# Substitutions in a minibinder against Cu-Zn superoxide dismutase

The target is superoxide dismutase [Cu-Zn] from Planctomycetia.

Target sequence: MLRHTAVCLSLLLIAAGCNQQTAEEKEALDNRDLMTEPATQTEAAAQTAEAEMEGSDRSTDTKTNAGDVTKAVCELVPVGDSEVTGMIYFTKEGDQVHVKGEIKGLKPGKHGFHVHEKGDLSDKETGKSTGGHFNPADKPHGRPADSDRHVGDLGNIEANAEGVAQVDIVDNVIQLQGDHSILERSIVVHAGEDQFTQPTGDAGARVAFGKIVADKAAPAKN

Starting binder sequence: MEKIKSVEYKAKRGNKTYTAKLYYELKDGEIIKIWLMVAVTDNDTGERESKEYAVNPDKKDSDDYIYDEGLGEAKDVEELIEKAAELFIEIVNQ

Modelled complex:
Amino acid sequence: MLRHTAVCLSLLLIAAGCNQQTAEEKEALDNRDLMTEPATQTEAAAQTAEAEMEGSDRSTDTKTNAGDVTKAVCELVPVGDSEVTGMIYFTKEGDQVHVKGEIKGLKPGKHGFHVHEKGDLSDKETGKSTGGHFNPADKPHGRPADSDRHVGDLGNIEANAEGVAQVDIVDNVIQLQGDHSILERSIVVHAGEDQFTQPTGDAGARVAFGKIVADKAAPAKN
Amino acid sequence: MEKIKSVEYKAKRGNKTYTAKLYYELKDGEIIKIWLMVAVTDNDTGERESKEYAVNPDKKDSDDYIYDEGLGEAKDVEELIEKAAELFIEIVNQ
Repeated sequence: MLRHTAVCLSLLLIAAGCNQQTAEEKEALDNRDLMTEPATQTEAAAQTAEAEMEGSDRSTDTKTNAGDVTKAVCELVPVGDSEVTGMIYFTKEGDQVHVKGEIKGLKPGKHGFHVHEKGDLSDKETGKSTGGHFNPADKPHGRPADSDRHVGDLGNIEANAEGVAQVDIVDNVIQLQGDHSILERSIVVHAGEDQFTQPTGDAGARVAFGKIVADKAAPAKN
Repeated sequence: MEKIKSVEYKAKRGNKTYTAKLYYELKDGEIIKIWLMVAVTDNDTGERESKEYAVNPDKKDSDDYIYDEGLGEAKDVEELIEKAAELFIEIVNQ
């Protein structure tokens, strides 16, 4: 009865007589909530909101978005031997982000489409420099509509018979500011379909990636 | 539907905070999936990096996670929790 619950806590206490550093760090897990800032989530948000409401209405449409980033862009380039390319645009629309674009050179069918943690494109052979899915909330992999999903879990895109995918996604989990900001992170397109299996959907190799950057000068409305 | 369960681990070493979350799924009392998410936050800069370690995926080779067979050797949840803690401590001490 007590064993399973005690086992979690006992891992902290049973320390196995290991070195003192390790035991001390384990003991901190339950007793050291100091570092988690449990009050920061609400107080910081409230203070920011009140500062924004000071009533200086010099607002152009962008002033009310305190980070000033309402648009972002990602140019997708091939990974490895792929020929996949594309352009993806991100527009903040209230509390949502609209993701639109076009990707070419895909095999027909569904392809995993995710925000990865790092915007590091240095590994052009495998794309592994982008890291894993962007998961700041420490949740399991999921569909875009799931409450339990990586922030980066944008599901699948679908390429037609010509290998062209039209991307048109509205998402309320990704953001362009704060802890869920996708700026300076990456989009990764996978060779296969995200099957929504754990831990990352089993979508296969990375076939294109690109860094998500703010688009303050982009005239996306040609 | 499926019952995804989790156990959390946290450690602090130097100016870094390490967190981990062990996930597992049970079906009819058996462990059918296991994965461990480990994150490191630099408390000075706020930069965060995470990695996922998986056991019992359909594939051993993945660009999205590190395959770890040792977690899969656990015979029950109690042993799984202990093995995940050992892997976490190993990562913290790198």

All structures and effects on binding are computed predictions, best read as plausible estimates rather than measurements.

## E52I

Binder E52, on strand 4, hydrogen-bonds to target H150. With isoleucine in its place, the modelled interaction gets stronger. The binder shifts, and I52 rests against target P199 while binder A54 loses contact with it. A branched hydrocarbon probably suits the nonpolar proline ring better than a carboxylate does. This variant becomes the parent sequence.

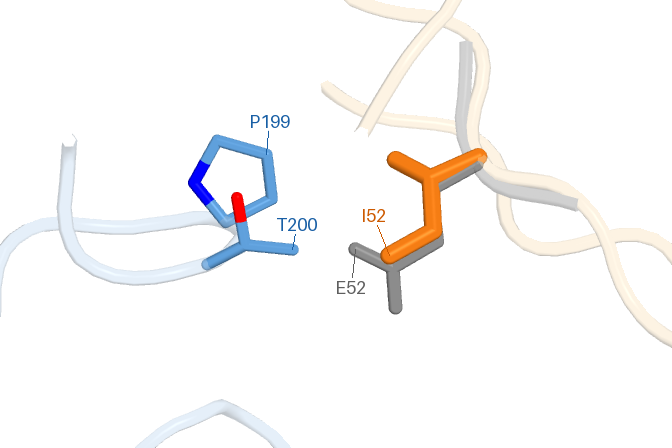
E52I near target P199 and T200, with the old side chain in gray, the new one in orange and target residues in blue. Here and below, any dashes link polar atoms that lie close in one sampled model; only those that persist from model to model count as bonds in the text.

## E49I

On the same strand, isoleucine replaces binder E49, which forms a salt bridge with target K118. Predicted binding is about the same, and the parent sequence is kept. I49 only grazes target E117 and K118, suggesting that the lost charge pair contributes little.

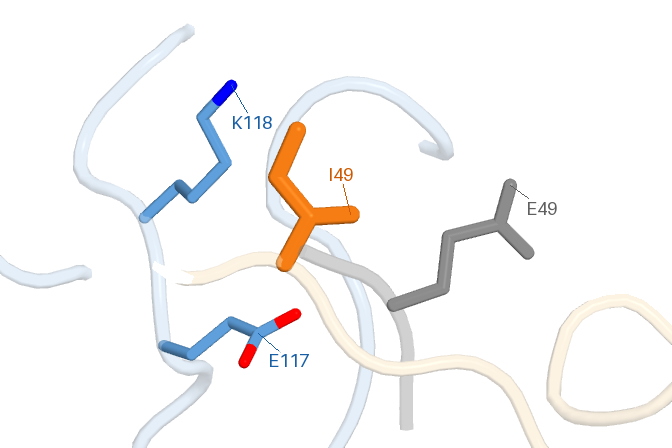
E49I beside target E117 and K118.

## Y9I

Binder Y9, on strand 1, lies against target T36. Changing it to isoleucine is predicted to be harmless but brings no gain, so tyrosine stays. I9 has no consistent target partner, and the shifted pose puts binder E8 near the like-charged target D138. The aromatic contact appears dispensable.

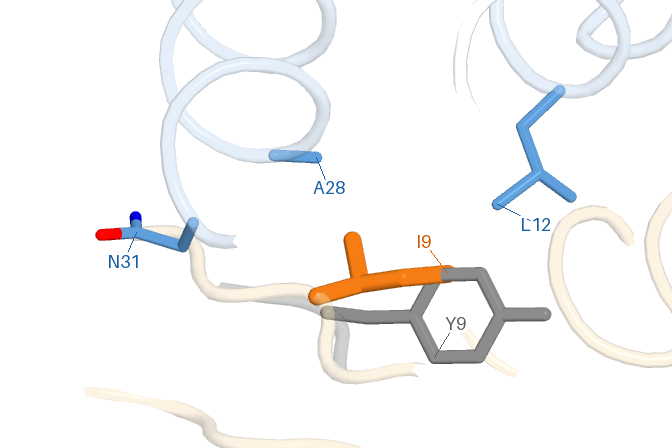
Y9I overlaid in the new pose, with target L12, A28 and N31.

## K5R

Arginine replaces binder K5, a strand 1 residue touching target Q41. The variant comes out level in the prediction and is not carried forward. R5 keeps the positive charge but makes no persistent contact, so the contact with Q41 is probably incidental.

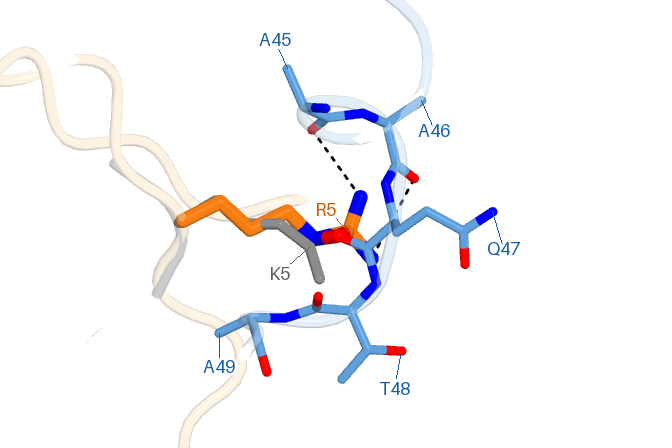
K5R overlaid in the new pose, with target A45 through A49.

## D64Y

Binder loop residue D64 sits against target T200 and forms a salt bridge with target R206. Tyrosine here is predicted to weaken binding greatly, and aspartate is retained. The binder adopts a different pose, in which Y64 merely brushes target G132, H133, T200 and R206. Loss of the charge pair, the bulk of the ring, or both could be responsible.

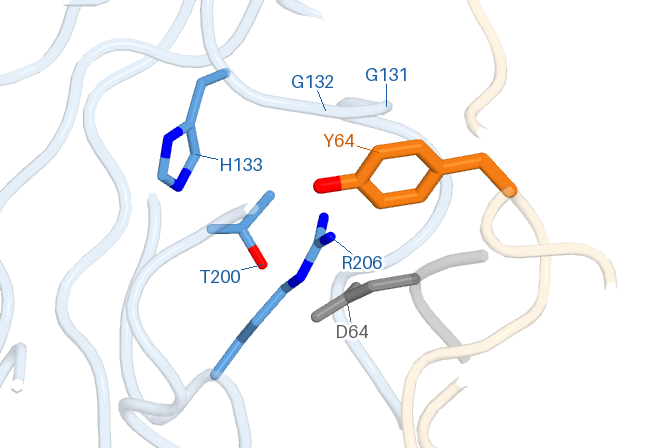
D64Y overlaid in the new pose, with target G132, H133, T200 and R206.

## E49H

This variant puts histidine in place of binder E49, the salt-bridge partner of target K118. The modelled interaction is essentially unchanged, and the parent sequence stands. H49 lies against K118 without the salt bridge, and binder D63 loses its hydrogen bond to the backbone of target R206. As with isoleucine, a negative charge seems unnecessary here.

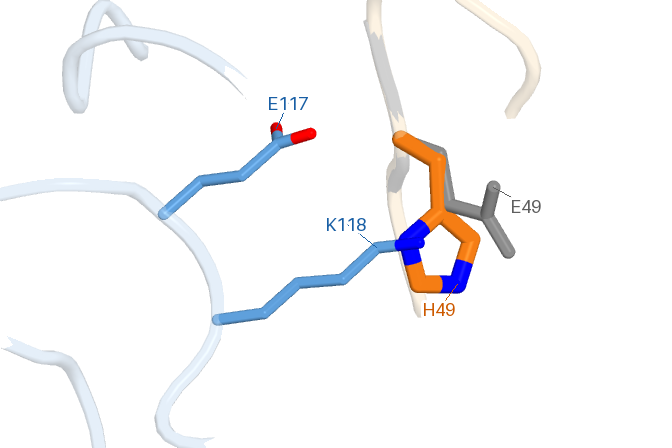
E49H overlaid in the new pose, with target E117 and K118.

## W35T

Binder W35, on strand 3, presses against target Q198 and P199. The threonine variant is predicted to bind far worse and is set aside. It cannot be placed reliably on the target, so its contacts are unknown. A small polar side chain presumably cannot replace the broad surface that the indole ring offers this target loop.

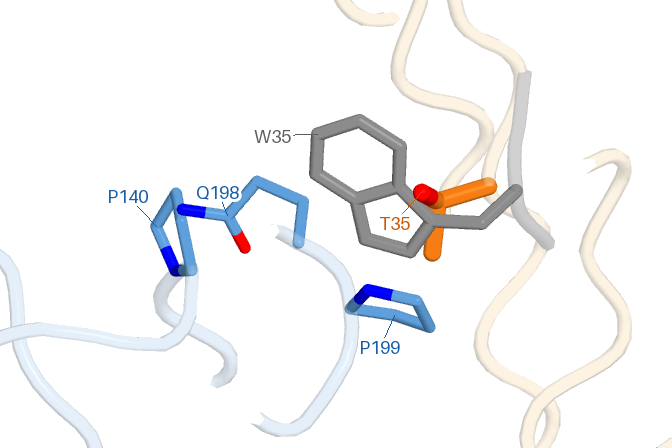
W35T laid onto the parent's pose, with target P140, Q198 and P199.

## E8K

Lysine reverses the charge of binder E8, a strand 1 residue in marginal contact with target E37. The substitution is predicted to be neutral and is not adopted. K8 forms a salt bridge with target D33 in a shifted pose. Such a peripheral pair may gain little over leaving both charges in water.

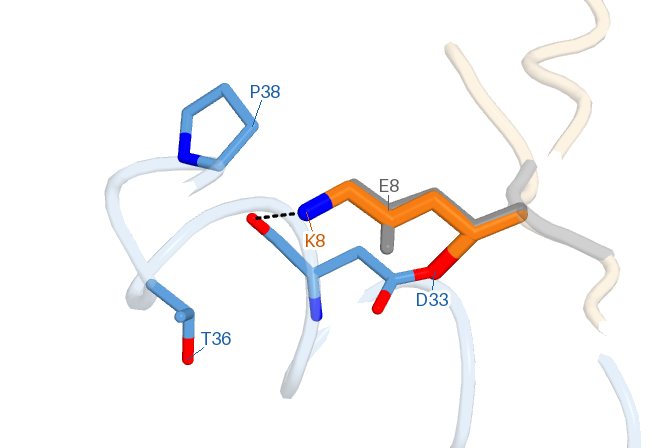
E8K overlaid in the new pose, with target D33, T36 and P38.

## D63A

Binder loop residue D63 touches target K128 and R206, making a salt bridge with the former and backbone-mediated hydrogen bonds with the latter. Trimming it to alanine leaves predicted binding about the same, and the parent sequence keeps D63. A63 loses the salt bridge and the bond to the R206 backbone, but still touches both residues and bonds to R206 through its own backbone. Main-chain placement may matter more here than the carboxylate.

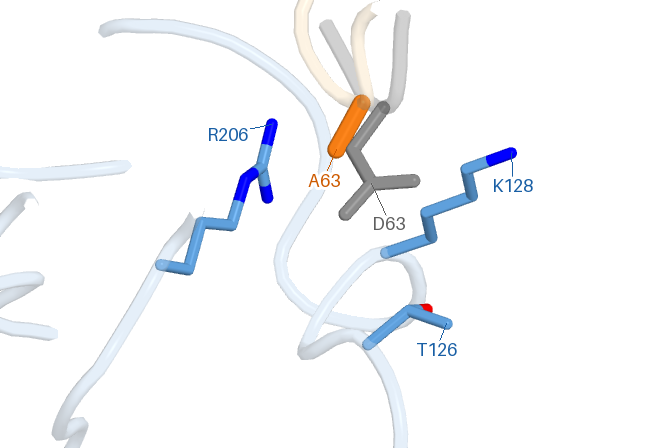
D63A overlaid in the new pose, with target T126, K128 and R206.

## M37Q

Glutamine replaces binder M37, which extends from strand 3 to touch target D138. The variant comes out ahead in the prediction and becomes the parent sequence, which also retains E52I. In the shifted pose, Q37 hydrogen-bonds to target N135. An amide of similar reach probably matches this polar patch better than the largely nonpolar methionine.

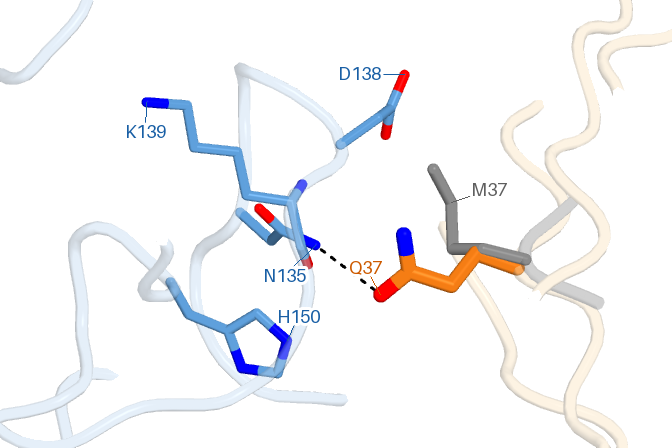
M37Q among target N135, D138, K139 and H150.

## M1Q

The binder's N-terminal M1, which has no stable target contact, is changed to glutamine. The prediction shows no appreciable difference, so methionine remains. Q1 likewise finds no partner. Binder I4 loses contact with target P140 as the pose shifts, apparently at little cost.

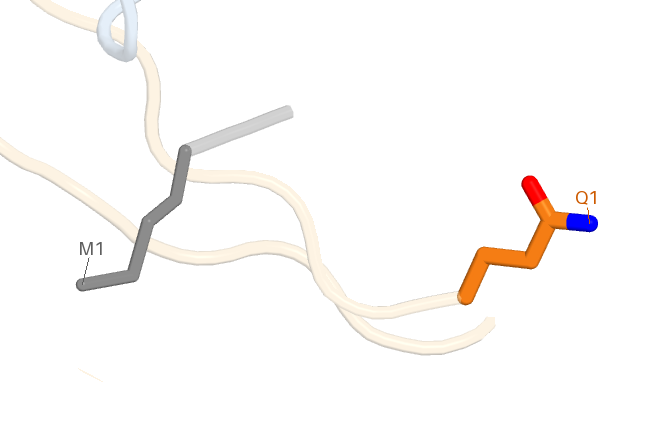
M1Q overlaid in the new pose, with no target residue close enough to draw.

## E82V

Binder E82, on helix 2, lightly contacts target V7 and C8. Valine is predicted to bind about equally well and is not taken forward. The pose is different, and V82 has no lasting contact with the target, consistent with a position outside the main interface.

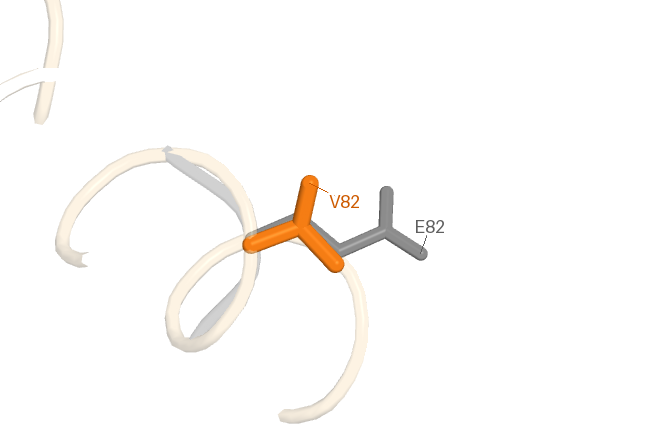
E82V overlaid in the new pose, with no target residue within drawing range.

## W35I

Isoleucine replaces binder W35, the tryptophan lying against target Q198 and P199. The modelled interaction gets much weaker, and tryptophan stays. As with threonine, no dependable arrangement of the complex emerges. Hydrophobicity alone therefore seems insufficient, and the size and flatness of the ring probably matter.

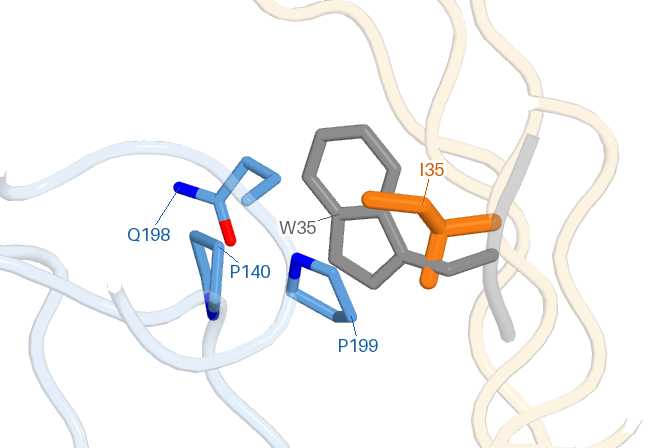
W35I beside target P140, Q198 and P199.

## K33N

Binder K33, on strand 3, leans on target Q198 and hydrogen-bonds to its backbone. Asparagine here is predicted to be helpful, and K33N joins E52I and M37Q in the parent sequence. The binder takes a different pose, with N33 only skimming Q198. The contacts do not explain the gain, although a shorter side chain might let neighbouring residues settle more favorably.

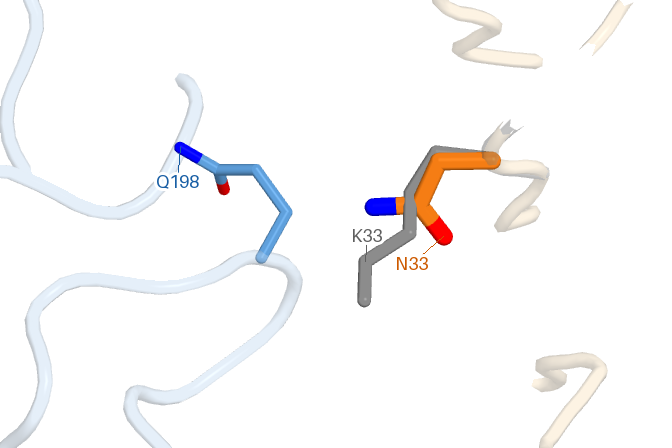
K33N overlaid in the new pose, with target Q198.

## D64A

In the current parent sequence, binder D64 touches and hydrogen-bonds to target T200 while pairing with target R206. Substitution with alanine is predicted to be harmful and is not kept. A64 still touches T200 but loses both polar interactions. Binder D63 switches its salt bridge from target K128 to R206 and loses its own backbone's bond to R206, while binder E8 and Y9 meet target I14 and L13, respectively. Since both a small and a large replacement fall behind, the carboxylate itself is probably important.

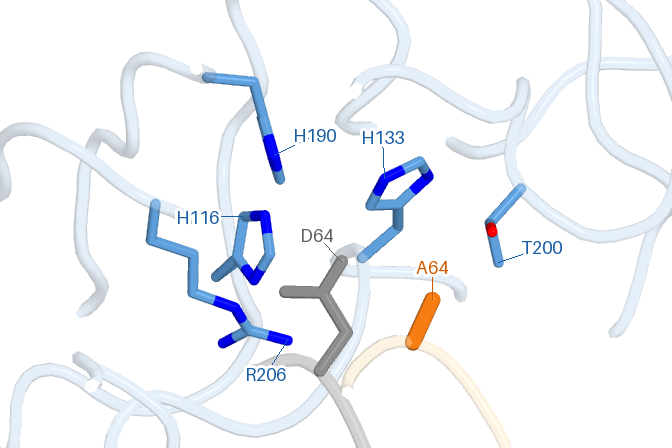
D64A among target H116, H133, H190, T200 and R206.

## I52K

Lysine replaces binder I52, which rests on target P199. This variant comes out far behind in the prediction, so isoleucine is retained. K52 contacts target P199 and T200, but in a different pose. Taken with the original glutamate, this suggests that a charge of either sign suits the site less well than a nonpolar group.

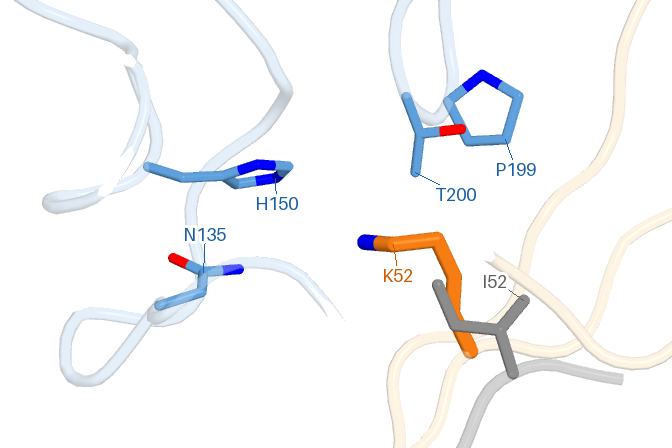
I52K among target N135, H150, P199 and T200.

## N33Q

Binder N33, in faint contact with target Q198, is lengthened by one methylene to glutamine. The variant is predicted to bind worse, and asparagine stays. Q33 lies against Q198 and hydrogen-bonds to its backbone, while binder K59 gains a salt bridge with target D202 and binder D63 settles against target R206. These added contacts do not account for the loss. Lysine and glutamine both reach the Q198 backbone and both trail asparagine, hinting that length is a liability here.

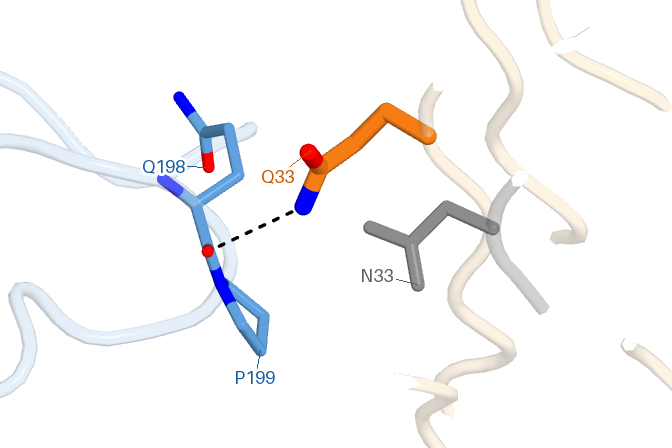
N33Q beside target Q198 and P199.

## E52I, M37Q and K33N together

The best design of the series carries these three substitutions. It is predicted to bind far better than the starting sequence, and its interface is modelled with confidence.

Final binder sequence: MEKIKSVEYKAKRGNKTYTAKLYYELKDGEIINIWLQVAVTDNDTGERESKIYAVNPDKKDSDDYIYDEGLGEAKDVEELIEKAAELFIEIVNQ

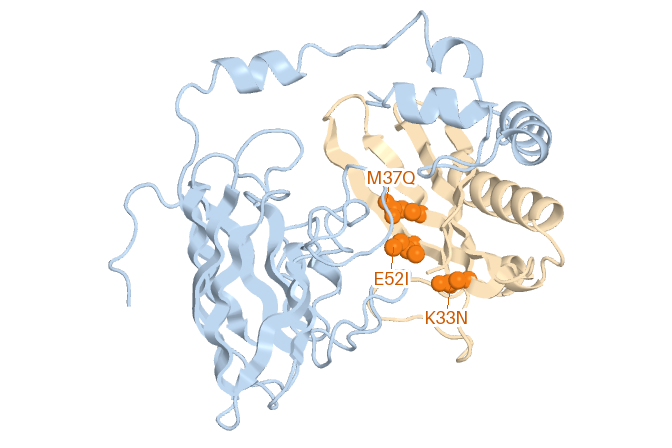
The final complex, with the target in pale blue, the binder in pale orange and the side chains changed by E52I, M37Q and K33N as orange spheres.

The predictions favor a binder that covers target Q198 and P199 with a large aromatic ring at position 35 and meets P199 with a nonpolar side chain at 52. They also favor a carboxylate at binder position 64 for target T200 and R206, a short side chain such as asparagine at 33, and an amide at 37, which in the final model hydrogen-bonds to target N135 and D138.

Around these positions, binder K21, Y23 and R48 engage target D138, binder S50 bonds to target E117, and binder I4 and Y65 touch target P140 and P199, respectively, although no variant tests their importance. Binder positions 1, 5, 8, 9, 49, 63 and 82 tolerate the substitutions tried. The changes to avoid, according to the predictions, are shrinking binder W35, placing a charge at 52, removing the carboxylate at 64 and lengthening the side chain at 33.